# Side-chain requirements of a nanobody against a Pseudomonas DUF1330 protein

The target was a DUF1330 domain-containing protein from Pseudomonas.

Target sequence: MGCAYVVGHFSVKDERKWEAYRAQVPATIDAFGGMIVFRGEKVRDLAGGCSEEGVVVIKFPDIEALNNWNASAMYQALIPLRQEASVMTLTAYQE

Starting nanobody, numbered sequentially along the chain: QVQLQESGGGLVQAGGSLRLSCAASGRTFSIYFMGWFRQAPGKEREFVAAIFSINDFKYDADSVKGRFAISRDNAKNTVYLQMNSLKPEDTAVYYCAAIGITRRGGRGSAKEYWGQGTQVTVSS

Here is the predicted structure of the unmutated complex.
């Protein structure tokens, strides 16, 4: 049983809405046994390119927990706010 | 096990008001989220309004902003949706959802619960 990860690359469009979104997301992650394990700003591309300026990595105990978090009413309710606040891609990975 | 019981739906004329209730009952646990979604015939279920436990953060969809207000009675584990200035476009089945945490062995396990839905019909 391997851990699962969400990698999000984002750029902020609206700082106030971004702060509101970011304030609520940790509780949604915690509800499904997850945690934020990294947040960062892009310094430069070393090979290839990613257009977004920020990154977040979220760890879940397994892929089922990740899927349940993503599909949950609690997280789904935040998606419109996320979309107004940012340009973001979220990609799921499994160990 | 948690049960959600919705009430307050019905038929109302445009411009009118309704108040929906959703009561959570069952075994004791921490509720992280309670909220309302709706589904009109032929459409996808959509978010309406919710309360998150962190700082009692309330968030409403743009389509209902200024017309609907969500509130909570912590003592009763009940949320309310006050719906004012109702429009025919608000016609839908309204569902209550909750996320509860059951802690065993020091680790939380989230469970998601849905009510059976209550019909709101707004006539012109």
């Amino acid at each position: 049983m391997g851990c699962a990860y969400v990698v999000g690359h984002f750029s902020v469009k609206d700082e106030r809405k971004w702060e509101a979104y970011r304030a609520q997301v940790p509780a949604t992650i915690d509800a499904f046994g997850g945690m934020i394990v990294f947040r960062g700003e892009k310094v430069r591309d070393l090979a290839g390119g990613c257009s977004e300026e920020g990154v977040v990595v979220i760890k879940f105990p397994d892929i089922e927990a990740l899927n349940n978090w993503n599909a949950s009413a609690m997280y789904q309710a935040l998606i419109p706010l996320r979309q107004e606040a940012s340009v973001m891609t979220l990609t799921a990975y499994q160990e | 096990q948690v049960q959600l019981q919705e009430s307050g739906g019905g038929l109302v004329q445009a411009g009118g008001s309704l108040r929906l209730s959703c009561a959570a009952s069952g075994r004791t646990f921490s509720i992280y989220f309670m909220g309302w979604f709706r589904q009109a015939p032929g459409k996808e279920r959509e978010f309406v309004a919710a309360i998150f436990s962190i700082n009692d953060f309330k968030y409403d969809a743009d389509s209902v902003k200024g017309r609907f207000a969500i509130s909570r009675d912590n003592a009763k584990n009940t949320v309310y949706l006050q719906m004012n200035s109702l429009k025919p476009e608000d016609t839908a089945v309204y569902y209550c959802a909750a996320i509860g945490i059951t802690r065993r062995g020091g680790r939380g396990s989230a469970k998601e619960y849905w009510g059976q839905g209550t019909q709101v019909t707004v006539s012109s």

All structures, and all effects on binding, were computed rather than measured.

## Aromatic residues of CDR1 and CDR2 and their CDR3 neighbours

The first variant combined F57Y, R103K and A110F and was predicted to weaken binding. Originally, F57 lay against target A20, Q24 and L81, R103 grazed target D30, and A110 shared a backbone hydrogen bond with target A31. A ring at 110 may have crowded that close approach, but the variant could not be placed reliably. The starting nanobody remained the working design.

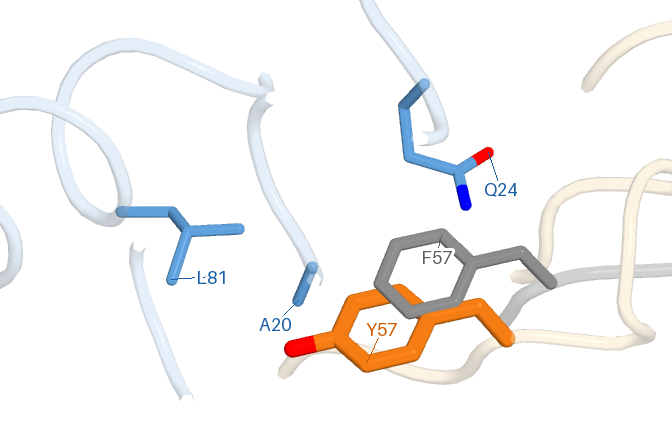
F57Y near target A20, Q24 and L81, with the old side chain gray, the new one orange and target residues blue. Throughout, dashed lines are the polar contacts of just the one model drawn; the text goes by what most predictions agree on, which may be fewer bonds.

F33Y, F52D and I101A together gave a predicted loss. F33 had covered target A73, M74 and A77, F52 target Q24, M74 and L78, and I101 target A31. No dependable pose emerged, although burying a charged aspartate beside methionine and leucine would plausibly be costly.

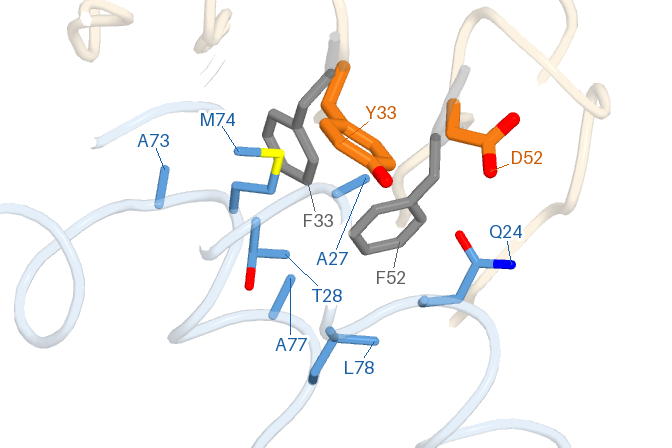
F33Y and F52D overlaid on the earlier pose, near target A73, M74 and L78.

With F33Y, F57L and A110Y, the modelled interaction became much weaker. The new contacts were uncertain, but tyrosine may have been too large for the space A110 occupied against target A31 and F32.

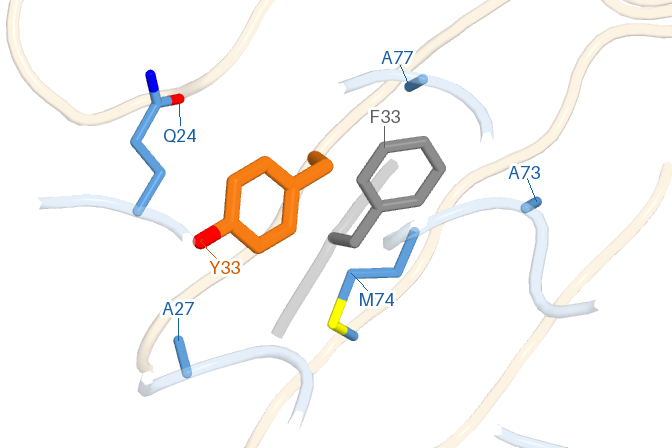
F33Y beside target A73, M74 and A77.

Pairing F52W with F57N was expected to hurt. Both phenylalanines had rested against target Q24 and a nearby leucine. Enlarging one and making the other small and polar may have spoiled this fit, though no reliable pose confirmed it.

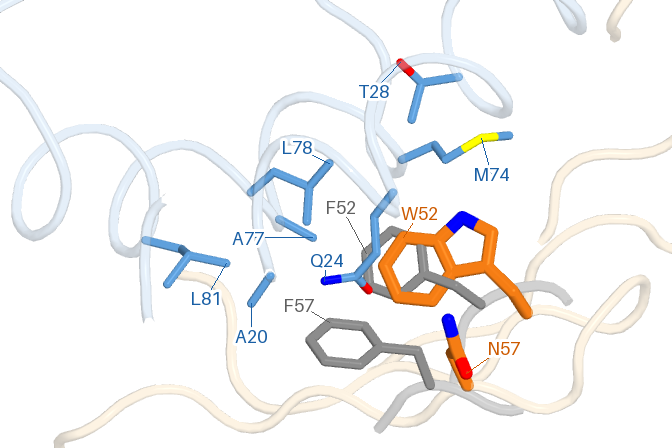
F52W and F57N near target Q24, L78 and L81.

A variant carrying F33S, I99T and S109Y showed a large predicted loss. F33 and I99 had both met target M74, whereas S109 only skimmed target A31. The complex was poorly defined, leaving reduced nonpolar cover over the methionine as one possible cause.

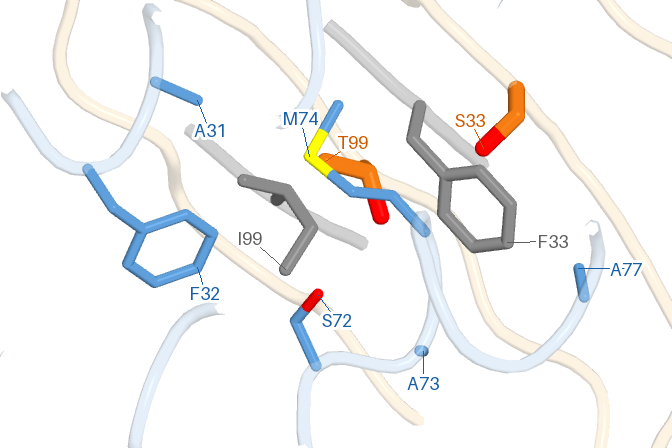
F33S and I99T around target A73, M74 and A77.

F52L with F57H was expected to make a much weaker binder. Its placement was unresolved, but a smaller leucine and a more polar histidine may have covered target L78 and L81 less well than two phenyl rings.

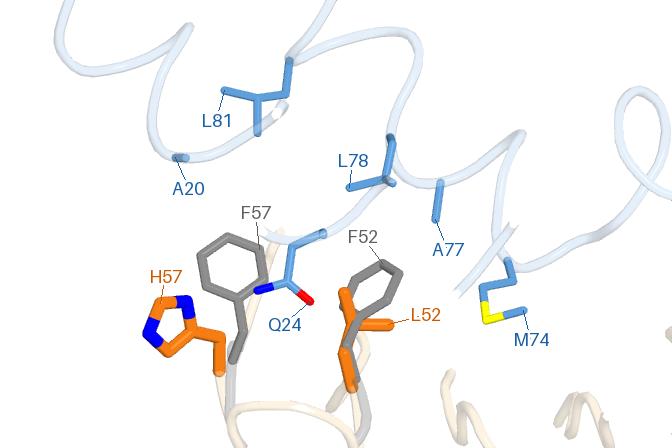
F52L and F57H overlaid on the earlier pose, near target Q24, L78 and L81.

Y32G, F33T and E112V were predicted to weaken binding greatly. They removed the ring contacting target A27 and M74, the ring over target A73 and A77, and the carboxylate hydrogen-bonded to the target A73 backbone. The model offered no trustworthy replacement contacts.

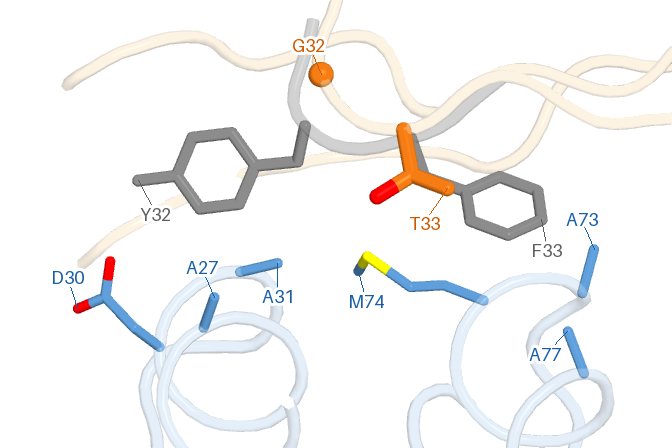
F33T and Y32G overlaid on the earlier pose, near target A27, A73 and M74.

Combining F33R, F52M and F57Y produced a large predicted loss. The binding geometry was uncertain, but arginine would bring a charge to the nonpolar patch of target A73, M74 and A77, which offers nothing to neutralize it.

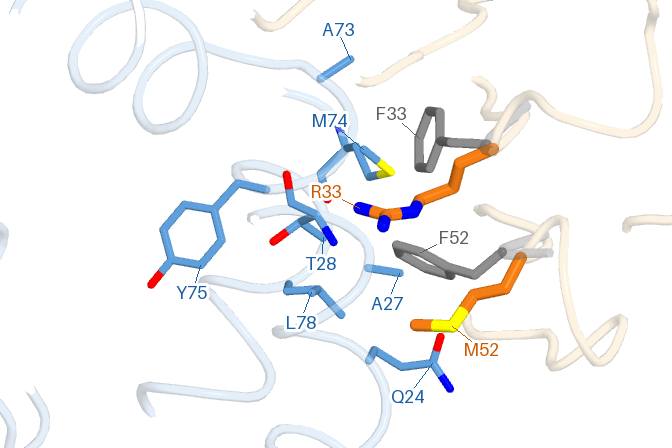
F33R and F52M overlaid on the earlier pose, near target A73, M74 and L78.

F33H, I99L and R103Y were expected to hurt considerably. Two side chains adjoining target M74 changed, and no clear pose resulted. Every replacement of F33 had been more polar, suggesting a need for a nonpolar ring, although none was tested alone.

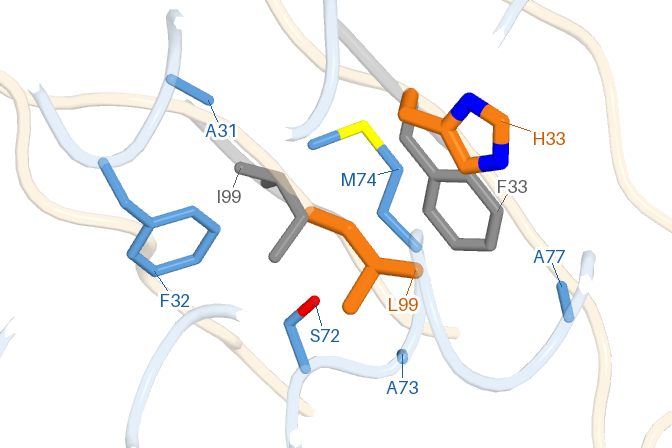
I99L and F33H overlaid on the earlier pose, near target A73, M74 and A77.

## CDR3 and the rim around target D30

R104S and R107A gave a large predicted gain, and this variant became the working design. Position 104 had no stable target contact before or after, while 107 exchanged glancing contacts with target G33 and P61 for one with target D30. Binder I101 lost its packing against target A31, as did A110 against target F32. These contacts did not explain the gain; removing two bulky, positively charged side chains may have let the loop settle differently.

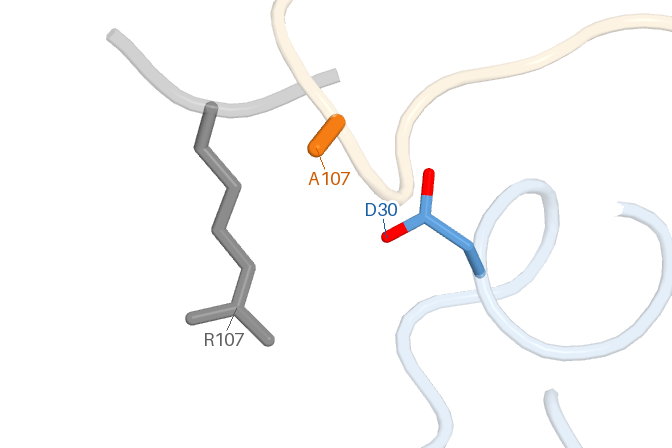
R107A near target D30, with the old binder overlaid on the new pose.

On this background, F52I, A107H and E112K made the modelled interaction much weaker. The pose shifted: I52 met target L78 and L81 but no longer Q24 or M74, and H107 reached target F32. K112 lost the hydrogen bond to the target A73 backbone, as expected when a donor replaces an acceptor. Binder Y32 also left target A27, D30 and A31.

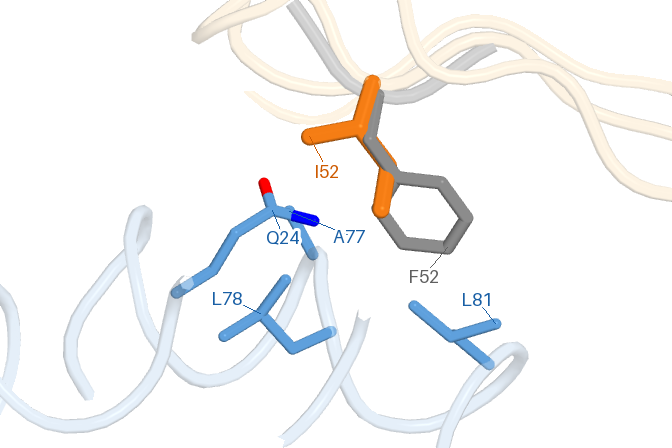
F52I near target Q24, L78 and L81, with the old binder overlaid on the new pose.

I99T, G100L and G108A were predicted to strengthen binding and joined the working design. T99 still met target M74, L100 made no lasting contact, and A108 settled against target D30, which glycine had only brushed. Binder Y32 traded its hydrogen bond with target D30 for bonds to the side chain and backbone of target Q24, and I101 reached target A27, although F52 left target M74. Replacing two glycines may have stiffened the loop, but no single substitution could be credited.

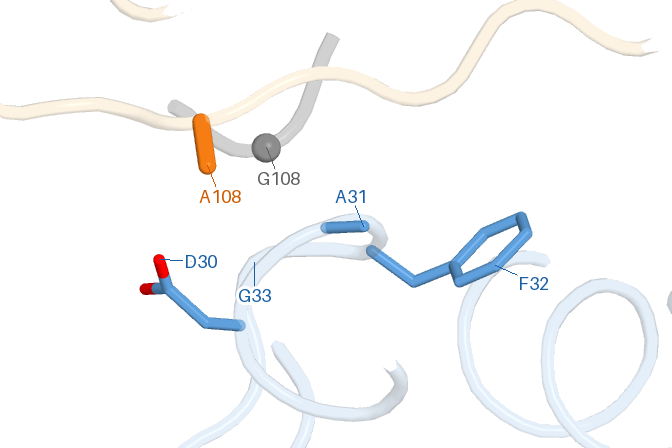
G108A beside target D30, A31, F32 and G33.

## Loop positions at the periphery

F29S, K58A and A107K left predicted binding about the same and were not retained. None of these positions held a steady target contact in either form. New contacts from binder F47 and Y59 to target P80 brought no evident benefit.

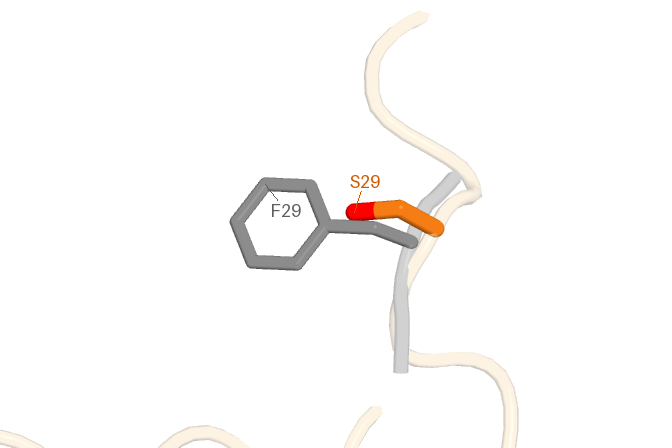
F29S, with no target residue near enough to draw.

S30N with N55G was expected to hurt. Position 30 stayed out of contact, while glycine gave up the light touch of N55 on target A23, and neighbouring I54 lost its packing against target Q24. Added flexibility may have loosened CDR2.

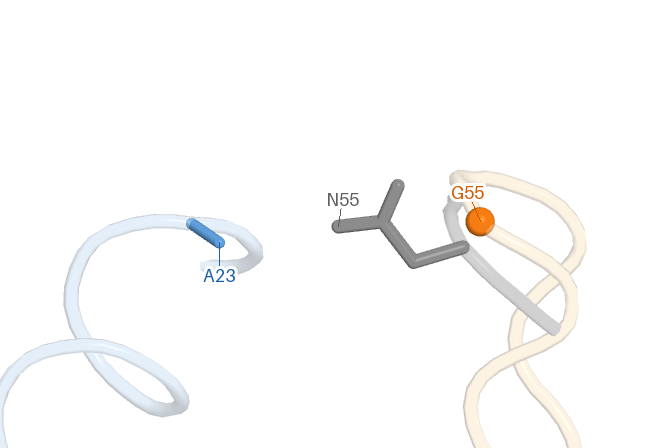
N55G near target A23.

I54L, F57M and T99Y brought a large predicted loss. I54 and F57 had both engaged target Q24, and T99 had adjoined target M74. With no credible pose, disturbed CDR2 packing could not be distinguished from crowding by the tyrosine.

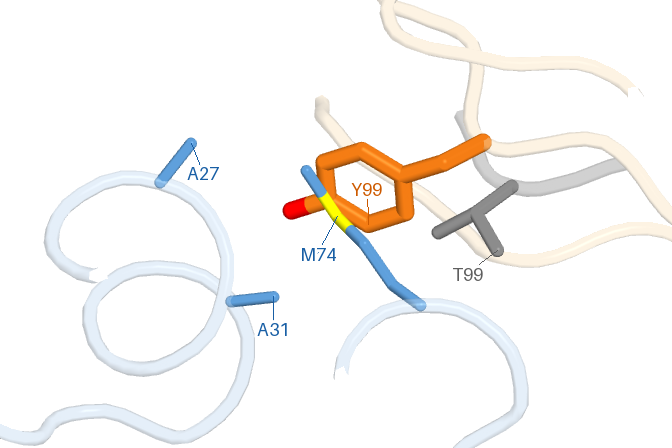
T99Y near target A27, A31 and M74.

With F29S and S30N, the modelled interaction was essentially unchanged, and the working design was kept. Neither position engaged the target before or after. This tolerance of S30N pointed to N55G as the likelier cause of that earlier pair's loss.

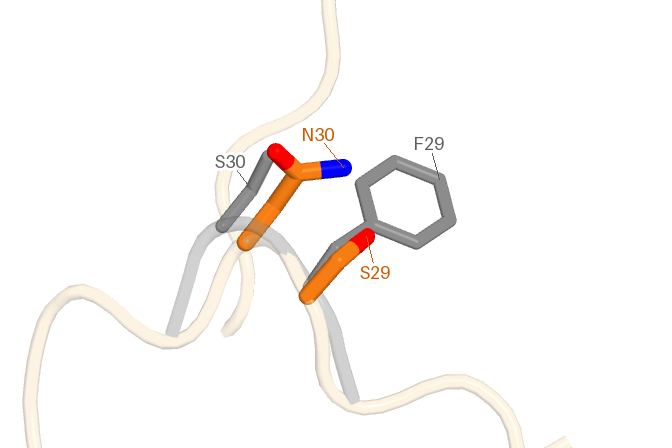
F29S and S30N, with no target residue within drawing range.

## Contacts around target Q24, A73 and L81

F57T, Y59N and E112S were expected to yield a weaker binder. In a shifted pose, T57 lost contact with the target. Y59 had covered target P80 and L81 and hydrogen-bonded to target E84 and the L81 backbone, whereas N59 bonded to target Q24 instead. S112 kept the bond to the target A73 backbone, so the missing rings seemed the likelier cause.

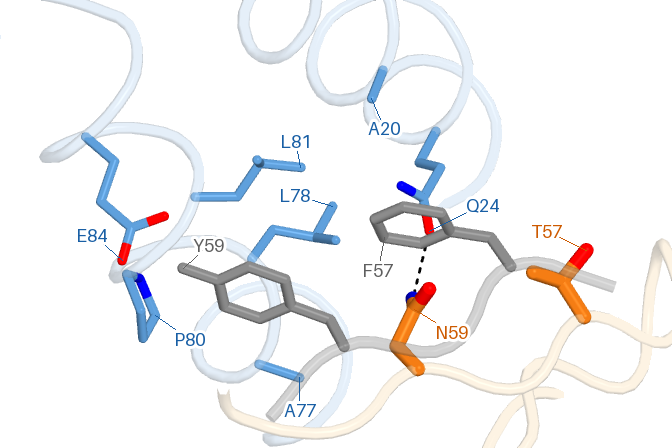
Y59N and F57T near target Q24, P80, L81 and E84.

F57L, R103K and E112D were predicted to weaken binding sharply. L57 retained target Q24 but lost A20 and L81. The salt bridge that R103 made with target D30 in the working design faded to a slight contact with lysine, while D112 preserved the contacts with target A73. Hydrophobicity and charge alone apparently could not replace the reach of phenylalanine and arginine.

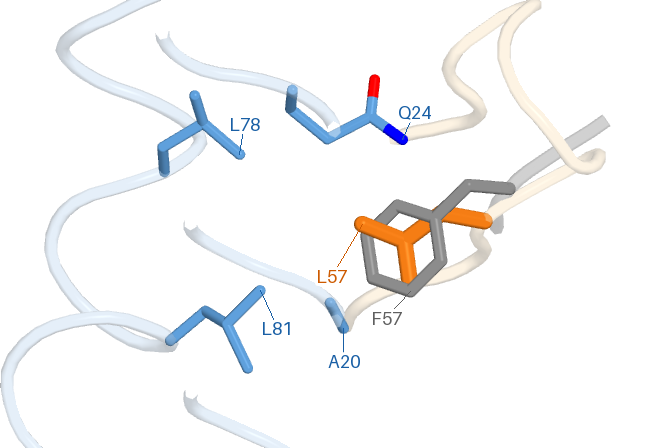
F57L near target A20, Q24, L78 and L81.

Y32L, F57N and I101W led to a predicted loss. L32 lacked the tyrosine's hydrogen bonds to target Q24, which N57 only grazed and binder I54 also released. W101 met target D30 and A31 but left A27 and M74. Dismantling the contacts around target Q24 probably contributed.

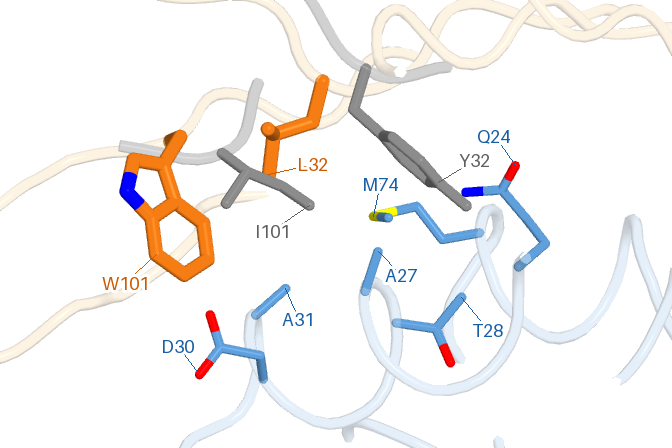
Y32L and I101W near target Q24, A27, D30, A31 and M74.

## The interface as a whole

The best design carried I99T, G100L, R104S, R107A and G108A. It was expected to be a much stronger binder than the starting nanobody, with an interface modelled at moderate confidence.

Final sequence: QVQLQESGGGLVQAGGSLRLSCAASGRTFSIYFMGWFRQAPGKEREFVAAIFSINDFKYDADSVKGRFAISRDNAKNTVYLQMNSLKPEDTAVYYCAATLITRSGGAASAKEYWGQGTQVTVSS

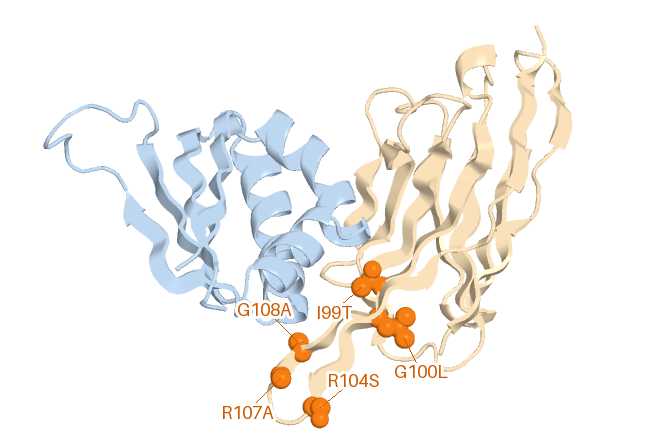
The final complex, with the target pale blue, the binder pale orange and side chains differing from the start as orange spheres.

The predictions favored aromatic side chains across the target's helices: binder F33 over target A73, M74 and A77, F52 over target L78, and F57 and Y59 around target L81, supported by framework F37, F47 and W114. Hydrogen bonds bordered this core, from Y32 and the I54 backbone to target Q24, from Y59 to target E84, and from an acceptor at 112 to the target A73 backbone. In CDR3, the preferred arrangement placed T99 and I101 against target M74, arginine at 103 against target D30, and compact alanines at 108 and 110.

The predictions disfavored polar replacements at 33, departures from phenylalanine at 52 and 57, bulky rings at 110, glycine at 55 and the arginine pair at 104 and 107. Because substitutions always came in groups, these preferences remained inferences. Both predicted gains came from reshaping CDR3 while leaving the aromatic core intact.